# Editing an antibody Fv against FliT

The target is flagellar protein FliT from Paraburkholderia piptadeniae.

Target sequence: MTIEALTRVVQLTHEIHDAVRQRDWLRAEMLVSERSPLLMSLTREQSPHALVMIREIQTLDEQISEAARVGLDTLTQENAKARQRIQSVRQYHAVGML

Starting Fv, numbered sequentially along each chain: VH: QVQLQQSDAELVKPGASVKISCKASGYTFTDYPMHWAKQKPEQGLEWIGYIFPSDGNTKYNEKFKGKATLTADKSSSTAYMQLNSLTSEDSAVYFCKRYGFDHWGQGTTLTVSS VL: DIQMTQSPASLSVSVGETVTITCRASENINDLLAWYQQKQGKSPQLLVYAADYLEDGVPSRFSGSGSGTQYSLKINSLQSEDFGSYYCQHLFYIGPTFGGGTRLEIK

All structures here, and every reported gain, loss or tie, are computational estimates rather than measurements.

## Step 1: Heavy-chain R98N and F101L

In CDR-H3, R98 grazed the target's H49, while F101 packed against P48 and V52. Predicted affinity with both edits was far lower than for the starting design. The variant could not be placed confidently, so any loss of aromatic packing remained conjecture.

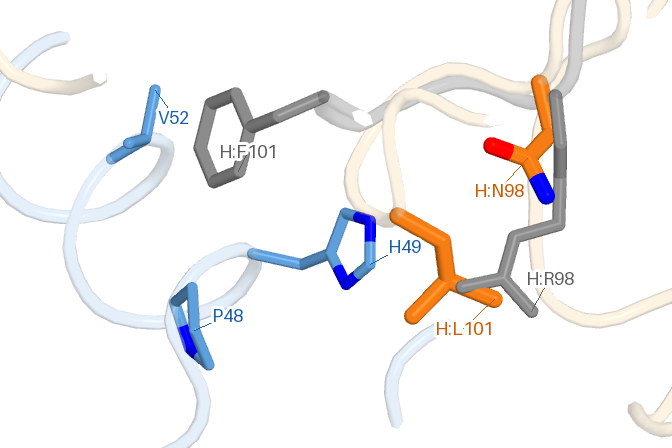
Heavy-chain R98N and F101L overlaid on the earlier pose near P48, H49 and V52, with old side chains gray, new ones orange and target residues blue. In every panel, a dashed line is a polar contact in that particular model; the text counts only contacts that most of the models share.

## Step 2: Light-chain N30V and D31Y

In CDR-L1, N30 hydrogen-bonded to the target's T59, and D31 formed a salt bridge with R55. In simulations, the variant was predicted to bind far less favorably than the starting design. Its pose was uncertain, but valine cannot supply that hydrogen bond, nor tyrosine that charge.

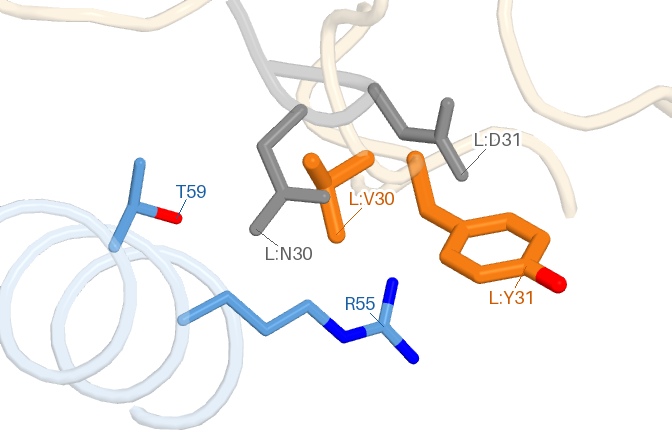
Light-chain N30V and D31Y near the target's R55 and T59.

## Step 3: Light-chain D31Q and F92R

D31 paired with the target's R55, and F92 in CDR-L3 lay against E56 and T59. Scoring suggested much poorer binding. No reliable pose emerged; losing either the negative charge or the aromatic ring could have been responsible.

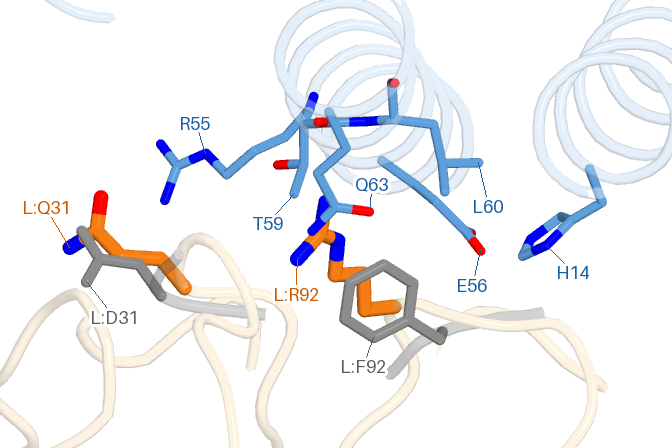
Light-chain D31Q and F92R overlaid on the earlier pose near the target's R55, E56 and T59.

## Step 4: Light-chain Y53P and Y93K

Y53 in CDR-L2 brushed the target's R55. Y93 in CDR-L3 packed against T7, V10 and Q11, with hydrogen bonds to Q11 and, through backbone, E56. With these edits, the binder was expected to bind far less tightly. Its placement was unresolved, though lysine might suit the partly nonpolar patch poorly, and proline might distort its loop.

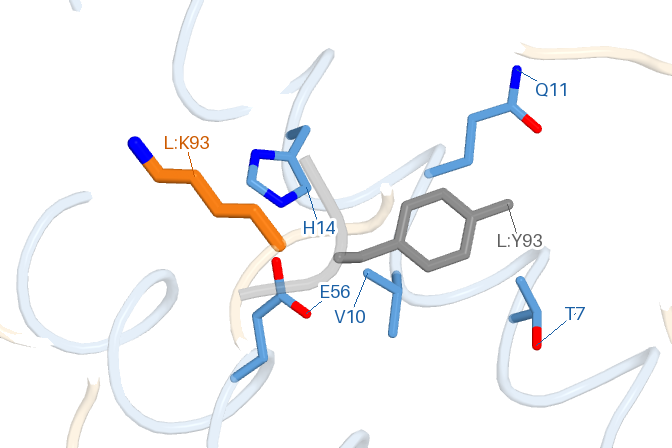
Light-chain Y93K near the target's T7, V10, Q11 and E56.

## Step 5: Light-chain D31H and L32P

Beside the D31 salt bridge, L32 rested on the target's V52, R55 and E56. Computed affinity fell far below that of the starting design, with no dependable pose. Every D31 replacement had fared badly, suggesting its charge mattered, although each came with another edit.

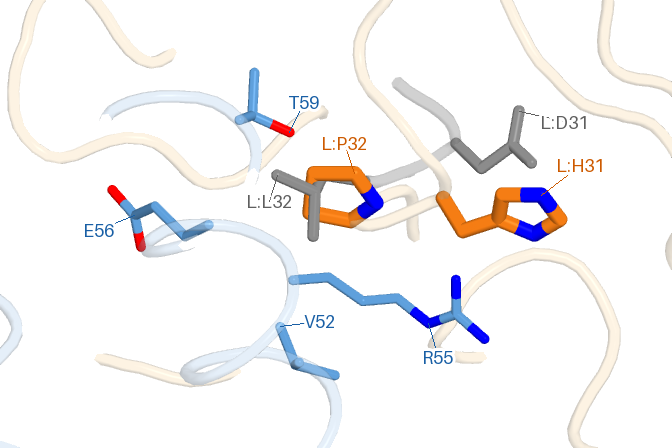
Light-chain D31H and L32P near the target's V52, R55 and E56.

## Step 6: Heavy-chain G100P

G100 in CDR-H3 made only glancing contact with the target's H49. The variant was predicted to bind more favorably than the starting design and was carried forward. Proline packed against the target's I3 and M53, while light-chain Y93 lost contact with T7. The ring probably helped by adding nonpolar surface and stiffening the loop.

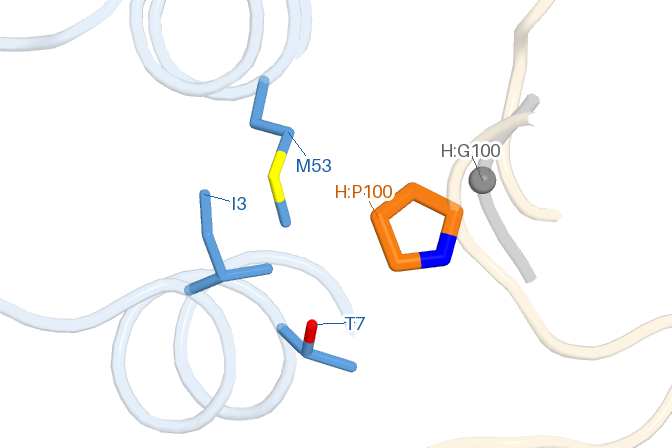
Heavy-chain G100P near the target's I3 and M53, with the old binder overlaid on the new pose.

## Step 7: Light-chain Y93M and I94V

Y93 now contacted the target's V10, Q11 and H14, with its backbone bond to E56; I94 also touched H14. Scoring suggested much better binding than the best design so far, and both edits were kept.

M93 packed against T7, V10 and Q11 and retained the backbone bond, while V94 still met H14. Heavy-chain K59 gained a salt bridge to the target's E15. Flexible, uncharged methionine may have fitted the helix better, but neither edit was tested alone.

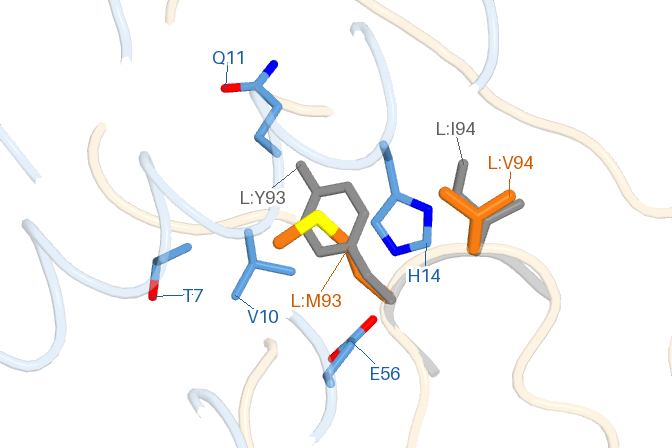
Light-chain Y93M and I94V near the target's T7, V10, Q11 and H14.

## Step 8: Heavy-chain P33A and N57S

P33 in CDR-H1 packed against the target's T7, while N57 in CDR-H2 skimmed Q11 and E15. With this pair, the binder was expected to bind more tightly, and both edits were retained.

A33 had little contact with T7, but S57 hydrogen-bonded to Q11. Heavy-chain D31 and Y32 traded packing against the target's E4 for I3 and H49, respectively, and D31 gained a backbone hydrogen bond to T7. The two smaller residues may together have let the loops settle better.

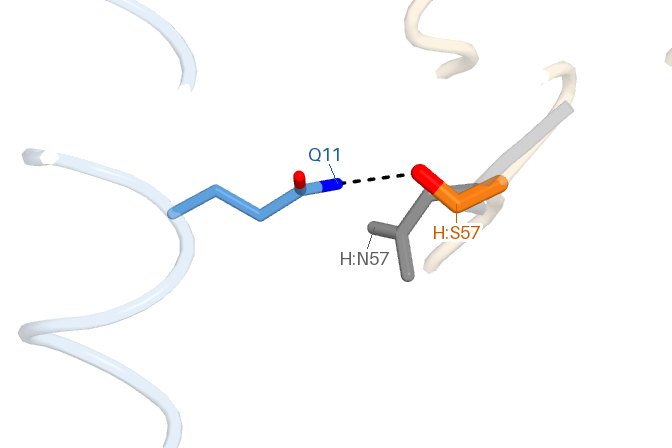
Heavy-chain N57S near the target's Q11, with the old binder overlaid on the new pose.

## Step 9: Heavy-chain A33H

A33 lay just within reach of the target's T7. Predicted affinity was similar to that of the best design so far, so alanine stayed. Histidine packed against T7 and hydrogen-bonded to Q11, but heavy-chain Y50 lost its own Q11 bond and K59 its bridge to E15. Gains and losses apparently cancelled.

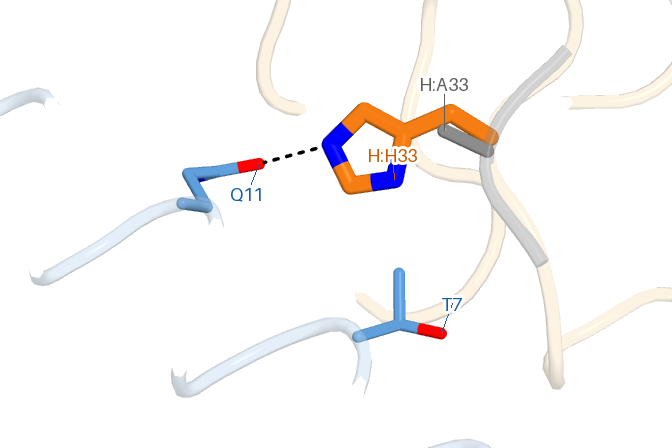
Heavy-chain A33H near the target's T7 and Q11.

## Step 10: Heavy-chain S57T

S57 hydrogen-bonded to the target's Q11. In simulations, the threonine variant was predicted to bind less favorably than the best design so far. The bond survived, so the contacts did not explain the decline; the extra methyl group may have been awkward to accommodate.

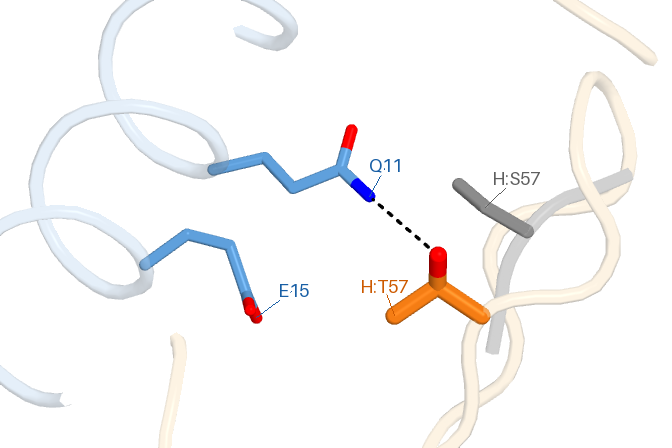
Heavy-chain S57T near the target's Q11 and E15.

## Step 11: Heavy-chain S57Q and light-chain F92K

S57 bonded to the target's Q11, while F92 now spanned H14, E56, T59 and L60. Scoring pointed to much poorer predicted binding, and no convincing pose was found. Glutamine may have been too long, or lysine a poor substitute for a broad ring.

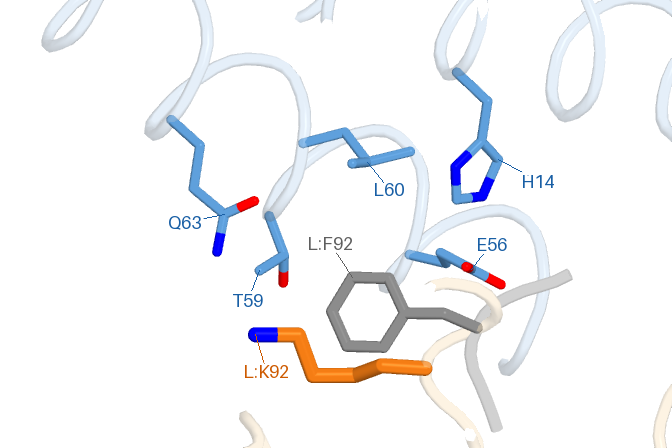
Light-chain F92K near the target's H14, E56, T59 and L60.

## Step 12: Light-chain N30Y and L91I

N30 hydrogen-bonded to the target's T59 and E62, and through backbone to R55; L91 grazed V52 and E56. With both edits, the binder was expected to bind about as tightly, and neither was kept.

Y30 lost the T59 bond but held the others. I91 packed against V52, while light-chain L32 lost that contact and F92 lost T59. The edits seemed mainly to redistribute contacts.

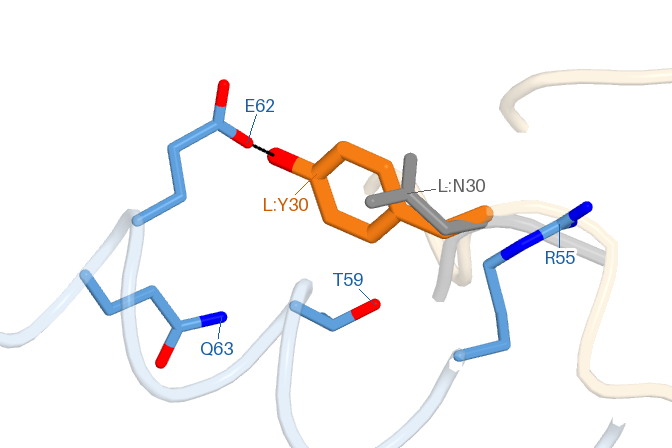
Light-chain N30Y near the target's R55, T59 and E62.

## Step 13: Light-chain F92L and V94G

F92 covered the target's H14, E56, T59 and L60, and V94 leaned on H14. Computed affinity was far lower than for the best design so far. Leucine reached only E56 and T59, and glycine scarcely met H14. Shrinking both side chains probably left H14 and L60 poorly covered.

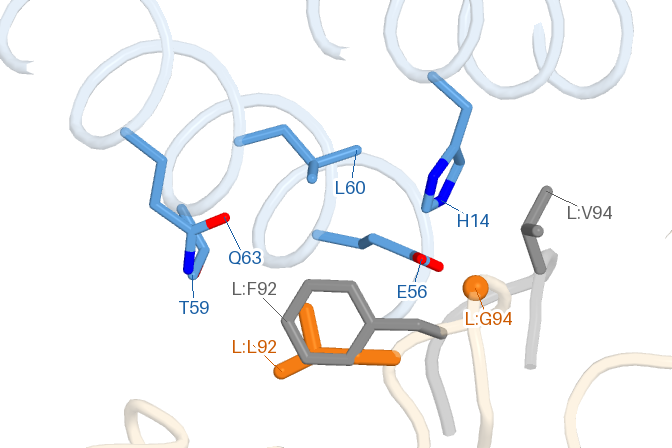
Light-chain F92L and V94G near the target's H14, E56, T59 and L60.

## Step 14: Light-chain F92D and M93W

Next to F92 and its four target partners, M93 packed against V10 and Q11. The variant was predicted to bind far less favorably than the best design so far.

Aspartate hydrogen-bonded to H14 but gave up the ring's packing and put negative charge beside E56, a likely repulsion. Tryptophan touched more of the target, yet heavy-chain Y50 lost its bond to Q11 and K59 its bridge to E15.

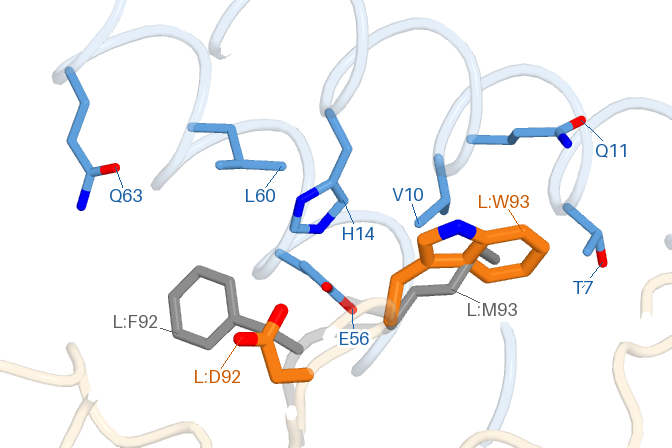
Light-chain F92D and M93W near the target's V10, Q11, H14 and E56.

## Step 15: Heavy-chain T30N and P100H

T30 in CDR-H1 brushed the target's E4, and P100 now sat against H49 and V52. Scoring suggested much poorer binding. N30 remained peripheral, H100 packed against V52 and M53, and heavy-chain K59 lost a salt bridge to the target's D18. Losing proline's rigidity was a plausible cause, though the edit was not isolated.

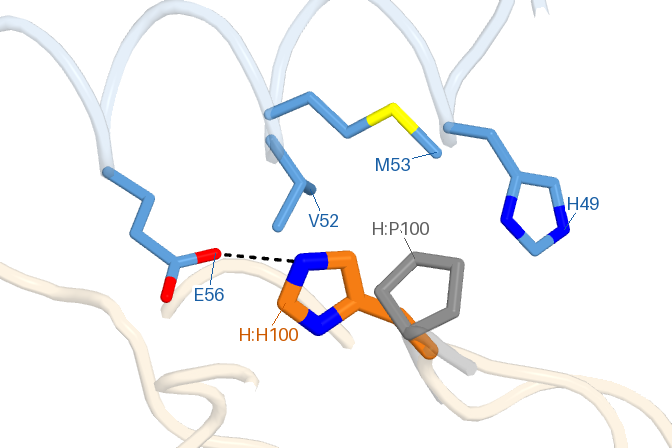
Heavy-chain P100H near the target's H49, V52 and M53.

## What FliT wants from a binder

The best design overall came from step 8, combining heavy-chain P33A, N57S and G100P with light-chain Y93M and I94V. Its modelled interface was confident, and its predicted binding far better than at the start.

Final sequence: VH: QVQLQQSDAELVKPGASVKISCKASGYTFTDYAMHWAKQKPEQGLEWIGYIFPSDGSTKYNEKFKGKATLTADKSSSTAYMQLNSLTSEDSAVYFCKRYPFDHWGQGTTLTVSS VL: DIQMTQSPASLSVSVGETVTITCRASENINDLLAWYQQKQGKSPQLLVYAADYLEDGVPSRFSGSGSGTQYSLKINSLQSEDFGSYYCQHLFMVGPTFGGGTRLEIK

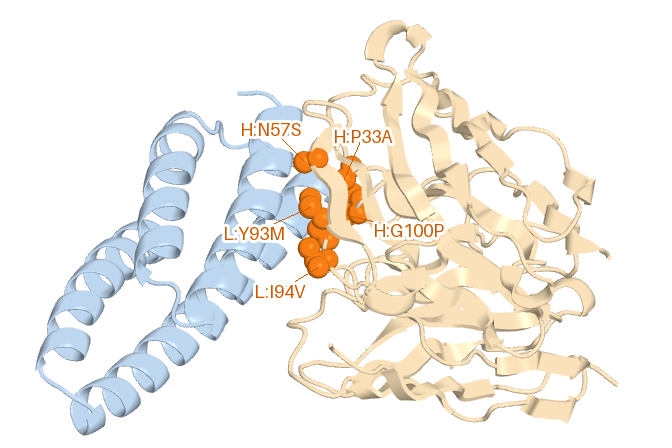
The final complex, with the target pale blue, the binder pale orange and side chains that differ from the start as orange spheres.

The predictions favor close packing on two helical stretches of the target, I3 to D18 and P48 to E62. In the light chain, that means aromatic F92 bridging the target's H14 and L60, flexible M93 against V10 and Q11, and a small hydrophobic residue at 94 against H14. In the heavy chain, it means rigid P100 and aromatic F101 over the target's H49 and V52. Position 33 accepts alanine or histidine.

The favored polar partners are heavy-chain Y50 and a small serine at 57 for the target's Q11, heavy-chain D55 for R8, heavy-chain K59 for E15 and D18, and light-chain D31 for R55.

The predictions discourage enlarging heavy-chain S57, replacing heavy-chain P100 or light-chain D31, and putting charged or smaller residues at light-chain 92. Most of these warnings rest on paired edits, several with uncertain poses, so they are leads rather than rules.